User: The target is an HPt domain-containing protein.

Target sequence: MATRGRGEQSASLIPTARTATMHPTSNVSPSVVAQFPLQVITTLTELFGTDLQQWRFIVDLFCETVEQDLANLANAIRTADDDTQIVEAAHRIVGSARMLGHQAIGDAARCIERAAQSIGPYQQRVEDMQSALTCLRALASEFRQQASGCPWSDAAVAG

Starting minibinder: MPSEVLLRRRRELERIFNEFYREFRREAAENGISPAVADQDTSPVARALERSIEILEEAPDDDEEAFEVAKFILRKLAEHALKLLREAVAAARQ

A model of the two together, with the target as the first chain:
Amino acid sequence: MATRGRGEQSASLIPTARTATMHPTSNVSPSVVAQFPLQVITTLTELFGTDLQQWRFIVDLFCETVEQDLANLANAIRTADDDTQIVEAAHRIVGSARMLGHQAIGDAARCIERAAQSIGPYQQRVEDMQSALTCLRALASEFRQQASGCPWSDAAVAG
Amino acid sequence: MPSEVLLRRRRELERIFNEFYREFRREAAENGISPAVADQDTSPVARALERSIEILEEAPDDDEEAFEVAKFILRKLAEHALKLLREAVAAARQ
């Protein structure tokens, strides 16, 4: 069954689990900490400790997921016959933002959801959704820039 | 007082994790990786499971999108952990 070579039990290439969750970012470069909102740093530390390659993975996944949902949301707002697709896309962004701890993105997505569900003239609802979408796009773009400028490899050397 | 919806969602997320964990442990054991190391390497996915459950405890019962996002992220983290294991095993064989 285990016929492959039994090398060292401590396979050093596999990131070790963190147990020092009360020791947040002491081993993470200040330049990485300064890139992201505090709540995002807290979440990444809770999930991965100081393993910046895993931080990079989840941050990249978040950006990709939000970008897709933003495209769906913008399309739904332009073409919607009903508000279901708008609410679904916005709510997926809320969920992703909560998983990462990005409060501002979550709040902006929630504003779109509320506008889509509001009672009032169609033109006013669309204007409110478009205004909130502009804000959400700016926040998502800012986060993507933060992730792209992050010195993931150099920041991991501090230990 | 968890609702029946929350209990079902929780069981489904736990099922996703347990399938991942069994696969990870089997492949790790086949390659001589100790249970202690395997548990350390899967713990981020376990913590993501716990966070997903906490988020769903606050979500309305009809919030299917929160549940789908939780499943998606958990699966992606599980896939990534398995990928890292396989890369480490491949590197060790050189």

Model: All structures and outcomes here are computed, not measured, with each effect coming from a comparison of predicted interfaces.

User: Judge the binder's R47Y variant: does predicted binding drop?

Model: Yes, sharply. In binder helix 2, R47 rests against target L47, whereas the tyrosine meets target T65 in a different binding arrangement. The long, flexible arginine may help hold the original orientation.

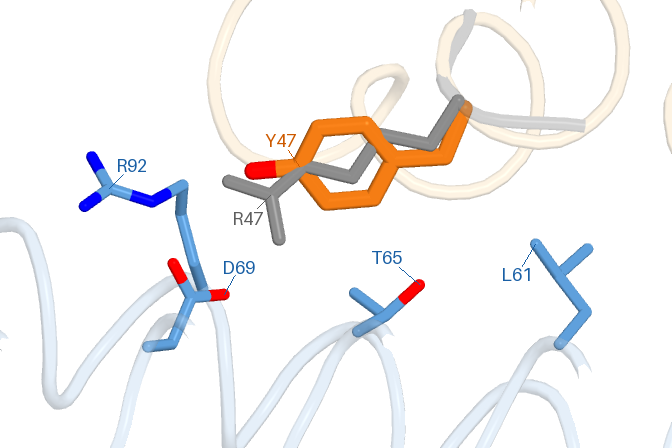
R47Y near target L61, T65, D69 and R92, with the old binder overlaid on the new pose (old side chain gray, new orange, target blue). Here and below, any dashes link polar atoms that lie close in one sampled model; the discussion ignores those that don't recur across predictions.

User: Weaker or stronger: the binder with E58Y?

Model: Much weaker, by prediction. E58 in binder helix 2 forms a salt bridge with target R98, which neutral tyrosine cannot replace. The variant cannot be placed reliably, suggesting that this charge pair anchors the binder.

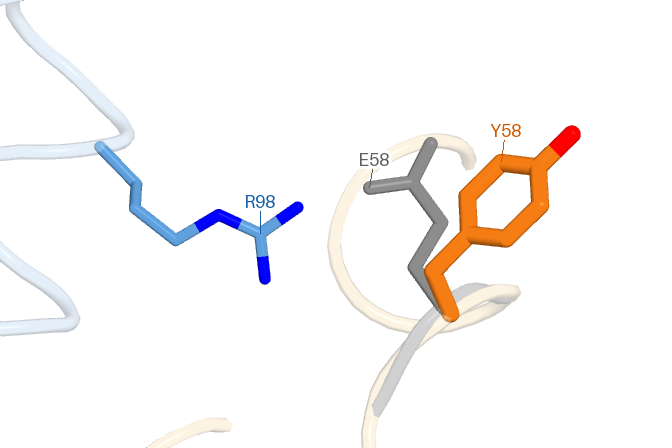
E58Y beside target R98, overlaid on the earlier pose.

User: Does I55T improve predicted affinity?

Model: No, it falls steeply. I55 in binder helix 2 lies against target R98 and M99. With threonine, the binder docks differently and the residue only grazes target F57. A smaller, polar side chain probably covers the methionine poorly.

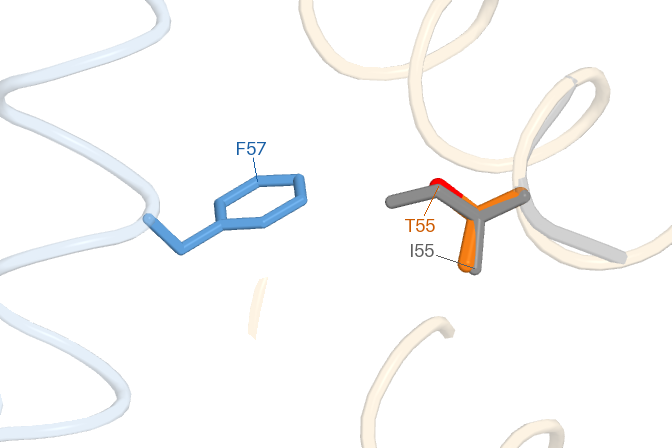
I55T near target F57, with the old binder overlaid on the new pose.

User: For binding, is S34Y an upgrade or a downgrade?

Model: A large predicted downgrade. S34 sits in a binder loop without lasting target contact, and the variant has no dependable docking arrangement. The contacts don't explain the loss.

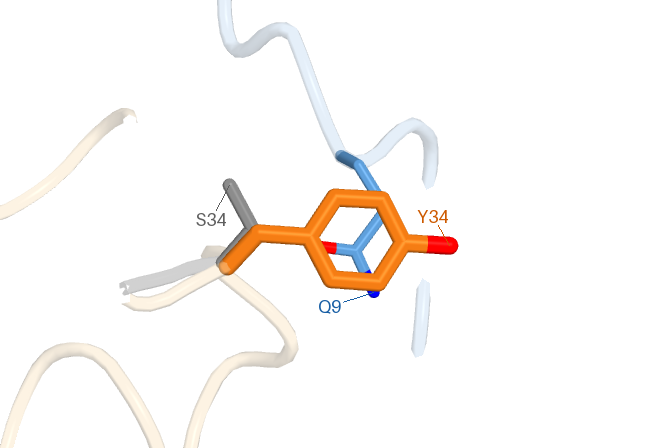
S34Y near target Q9, overlaid on the earlier pose.

User: Is A81N better, worse or the same as the parent sequence?

Model: Far better in the predictions, so it becomes the parent sequence. In binder helix 3, A81 has no regular partner, while asparagine's amide hydrogen-bonds to target Q54. The binder also shifts, bringing its R51 against target L47. Both changes plausibly help.

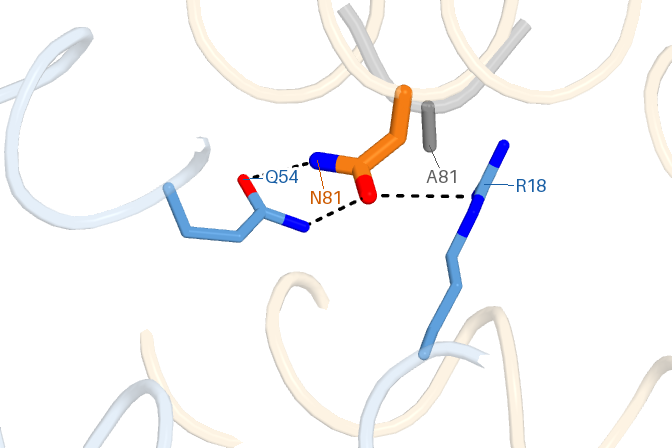
A81N with target R18 and Q54.

User: Judge L77F+L85I: does predicted binding drop?

Model: Yes, greatly. In binder helix 3, L77 nestles against target F48 and F57; phenylalanine keeps both and also reaches target Q54. Binder position 85 stays off the interface. The ring may crowd the site, but neither substitution is tested alone.

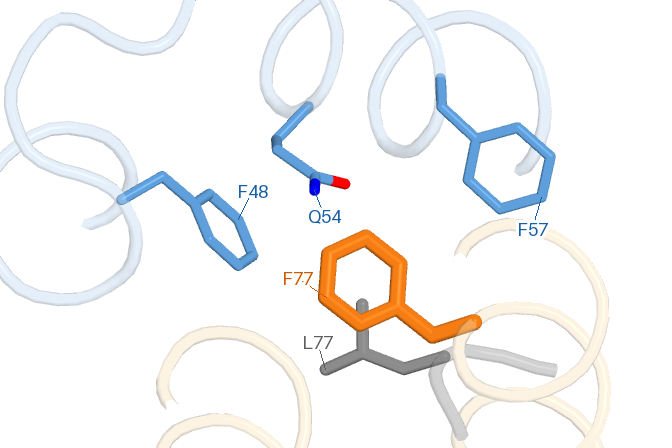
L77F among target F48, Q54 and F57.

User: Weaker or stronger: the binder with L85Q?

Model: Neither, as modelled, so the parent sequence stays. The binder shifts, but neither leucine nor polar glutamine at this helix 3 position engages the target, which may explain the tolerance.

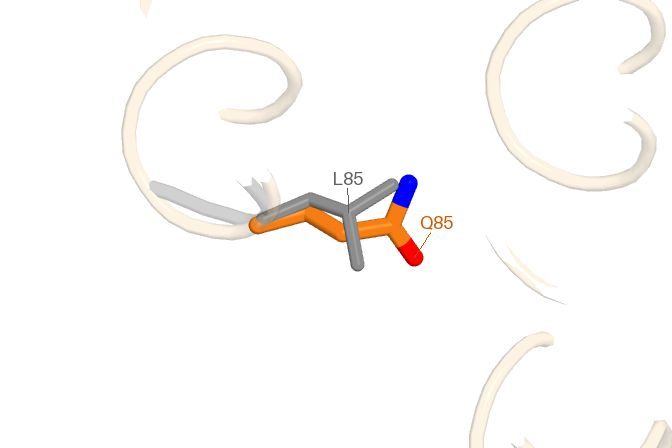
L85Q, with the old binder overlaid on the new pose and no target residue nearby.

User: Does S34D+K76L improve predicted affinity?

Model: No, it drops heavily. Binder loop position 34 remains unengaged. In helix 3, binder K76 touches target F57 and L61, while leucine keeps only L61. The binder moves: its E14, F17 and L49 meet target I14, and its R47 loses a hydrogen bond to the target's L47 backbone. Either substitution could be responsible.

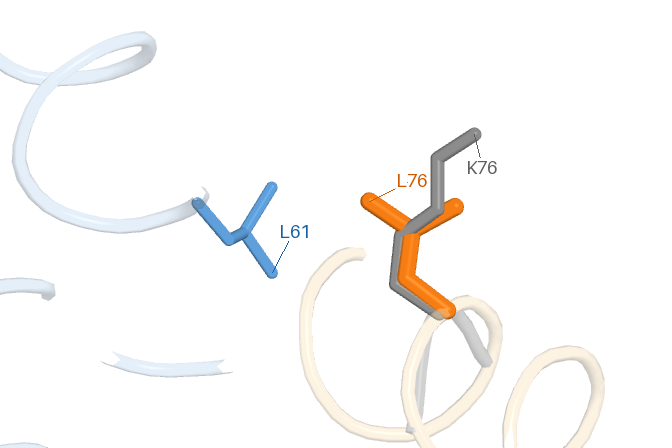
K76L beside target L61, with the old binder overlaid on the new pose.

User: Is A36Y an upgrade or a downgrade?

Model: Neither; a sideways move in predicted binding, and it is not kept. The binder shifts, but this helix 2 position has no consistent target contact with either side chain, so the ring apparently adds little.

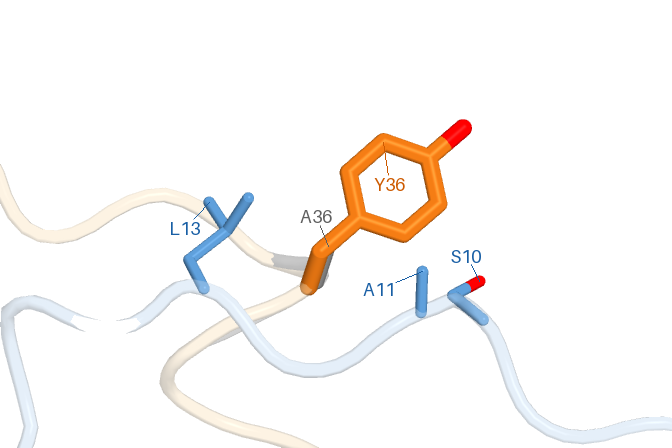
A36Y near target S10, A11 and L13, with the old binder overlaid on the new pose.

User: Is H80F+N81R better, worse or the same as the parent sequence?

Model: About the same, by prediction, so neither is adopted. In binder helix 3, H80 leans on target F57, and phenylalanine adds target Q53 and Q54. Binder R81 retains the hydrogen bond to Q54 and forms a salt bridge with target D51 as the pose adjusts. The cost of shielding polar groups from water may offset the extra contacts.

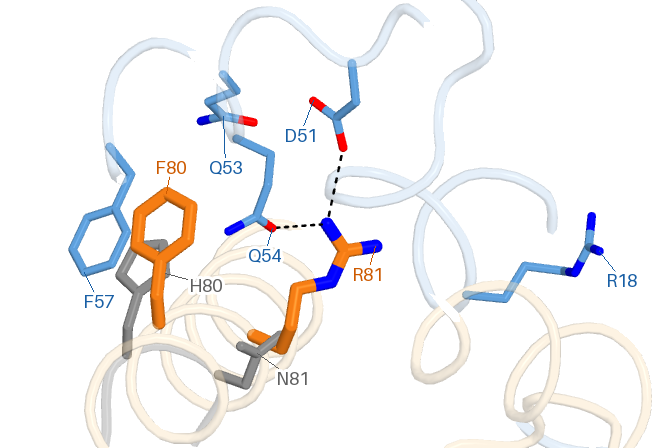
H80F+N81R with target R18, D51, Q53, Q54 and F57.

User: Judge F24Y: does predicted binding drop?

Model: No, it holds steady, and the parent sequence stands. Neither ring in binder helix 1 maintains contact with the target. A shift brings binder V69 against target S96, without evident benefit.

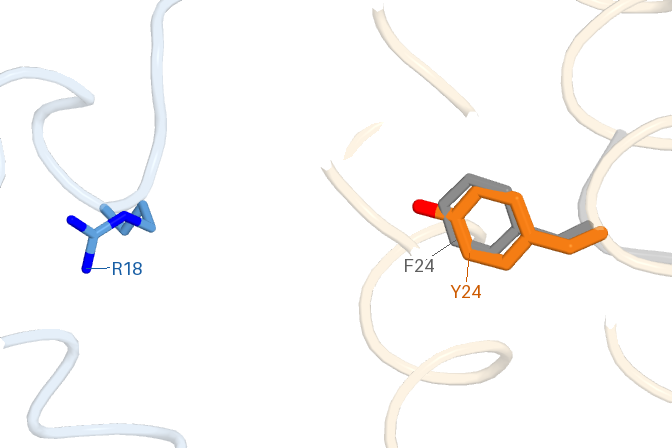
F24Y near target R18.

User: Weaker or stronger: the binder with Q40L+E65Q?

Model: Neither, as computed, and the pair is not kept. The binder shifts, and its helix 2 position 40 goes from brushing target T19 and A20 to brushing S12. In helix 3, binder E65 touches target E88, H91 and R92; glutamine keeps only H91. Removing the charge relieves repulsion from E88 but sacrifices a salt bridge with R92, effects that may cancel.

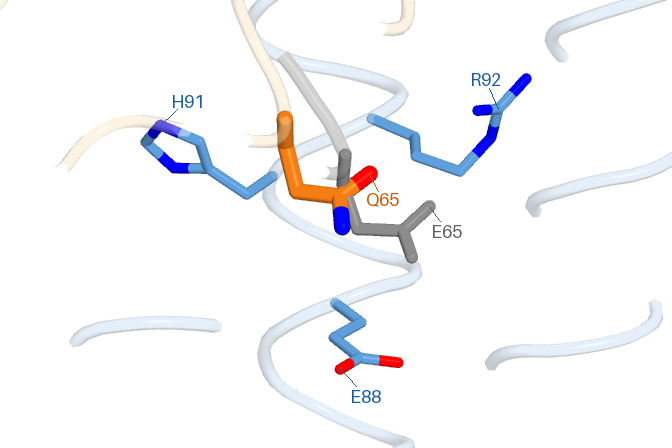
E65Q with target E88, H91 and R92.

User: Does A36E+A66T improve predicted affinity?

Model: Yes, it improves, and both join A81N in the parent sequence. Binder position 36 stays unengaged. In helix 3, binder A66 has no regular partner, while the larger threonine grazes target H91 and G95. The binder resettles, its V69 gaining target S96 and its R51 losing packing against target M99. The fit may be better overall, but neither substitution can be credited alone.

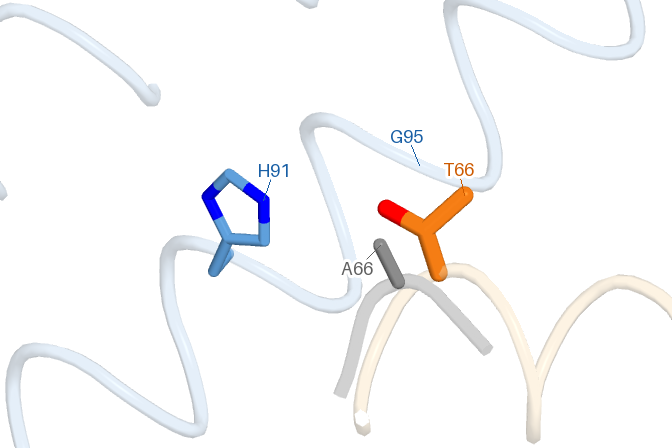
A66T beside target H91 and G95.

User: Is K76F+L85W an upgrade or a downgrade?

Model: A severe predicted downgrade. In binder helix 3, K76 lies against target L61 and L85 is off the interface. With both bulky aromatics, no reliable placement emerges, so the contacts cannot show which does the damage.

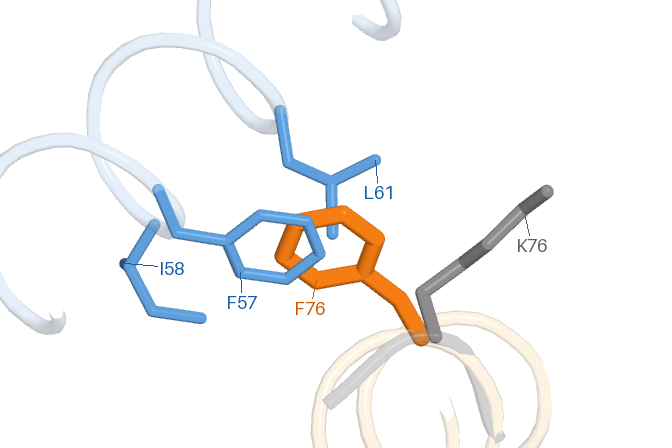
K76F near target F57, I58 and L61, overlaid on the earlier pose.

User: Is N81A better, worse or the same as the parent sequence?

Model: Worse in predicted binding. Returning this helix 3 position to alanine removes the hydrogen bond to target Q54 and shifts the binder. That supports the inference that a polar partner for Q54 matters, and binder N81 stays.

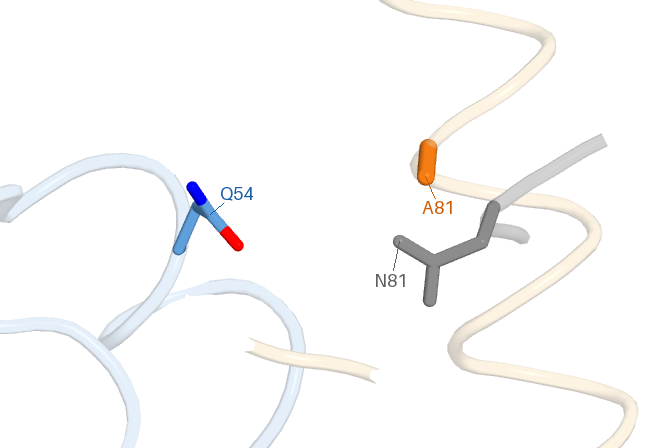
N81A beside target Q54.

User: Judge S52L: does predicted binding drop?

Model: Yes, by a wide margin. S52 in binder helix 2 skims target M99, whereas leucine presses on target L47. Binder V69 gains target M99, but binder L77 loses target I58. The added bulk may disturb how the two helices sit.

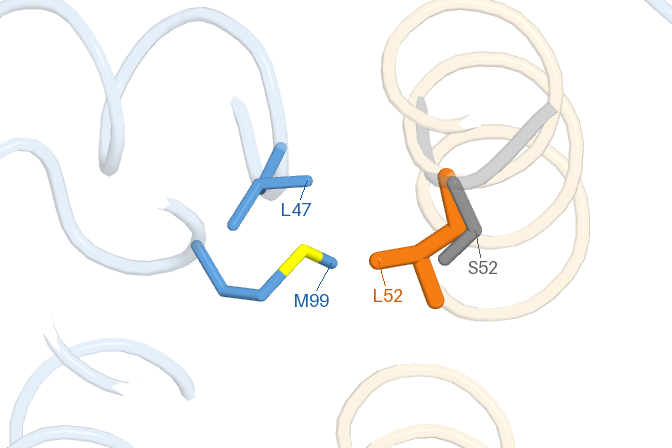
S52L with target L47 and M99, with the old binder overlaid on the new pose.

User: Weaker or stronger: the binder with L85P?

Model: Weaker, as modelled. Neither residue holds a target contact, yet the binder shifts. Since glutamine is tolerated here, a likely cause is proline distorting helix 3, which carries much of the binder's interface.

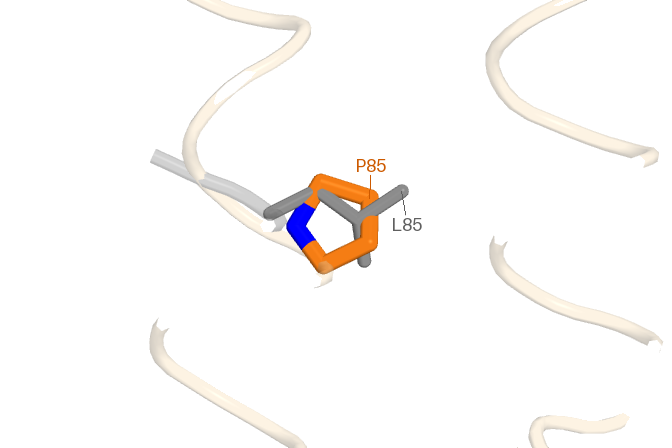
L85P, with the old binder overlaid on the new pose and no target residue nearby.

User: Does E68T improve predicted affinity?

Model: No, it is steady, so the substitution is not kept. E68 in binder helix 3 only brushes target R92, and threonine loses that apparently minor contact. A shift lets binder T66 hydrogen-bond to target H91, with no net gain.

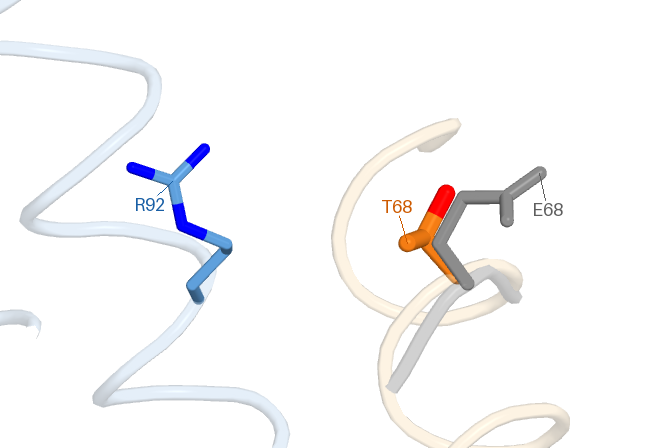
E68T near target R92.

User: Which design is best overall?

Model: The one with A36E+A66T+A81N. It is predicted to bind far better than the starting design, and its interface is modelled with confidence.

Its sequence: MPSEVLLRRRRELERIFNEFYREFRREAAENGISPEVADQDTSPVARALERSIEILEEAPDDDEETFEVAKFILRKLAEHNLKLLREAVAAARQ

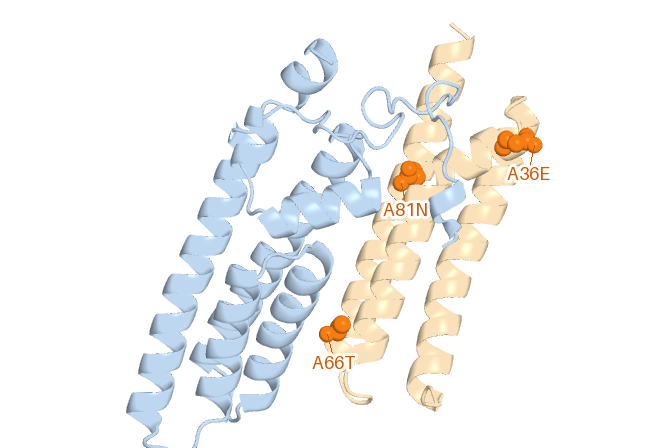
The whole final complex, target pale blue and binder pale orange, with the A36E, A66T and A81N side chains as orange spheres.

User: What does this target want from a binder?

Model: The predictions favor binder helices 2 and 3 covering a largely hydrophobic helical surface, with polar anchors around it. Aliphatic side chains suit the center: binder I55 and I73 on target M99, L77 on target F48, F57 and I58, and V69 against target R92 and S96. Alongside them, binder P44 meets target F48, F72 and K76 meet target L61, and a ring at binder position 80 meets target F57.

For anchors, they favor an acid at binder position 58 facing target R98 and a hydrogen-bonding side chain at 81 facing target Q54. Binder R47 bonds to the target backbone at E46 and L47, binder R51 does so at R98 and M99, and binder D63 pairs with target H91. Binder E36 and T66 are favored as a pair.

On the binder, the predictions argue against tyrosine at 34, 47 or 58, threonine at 55, leucine at 52 and proline at 85. Replacing K76 or L77 also looks risky, though that evidence comes only from paired substitutions. Extra contacts alone do not ensure better predicted binding.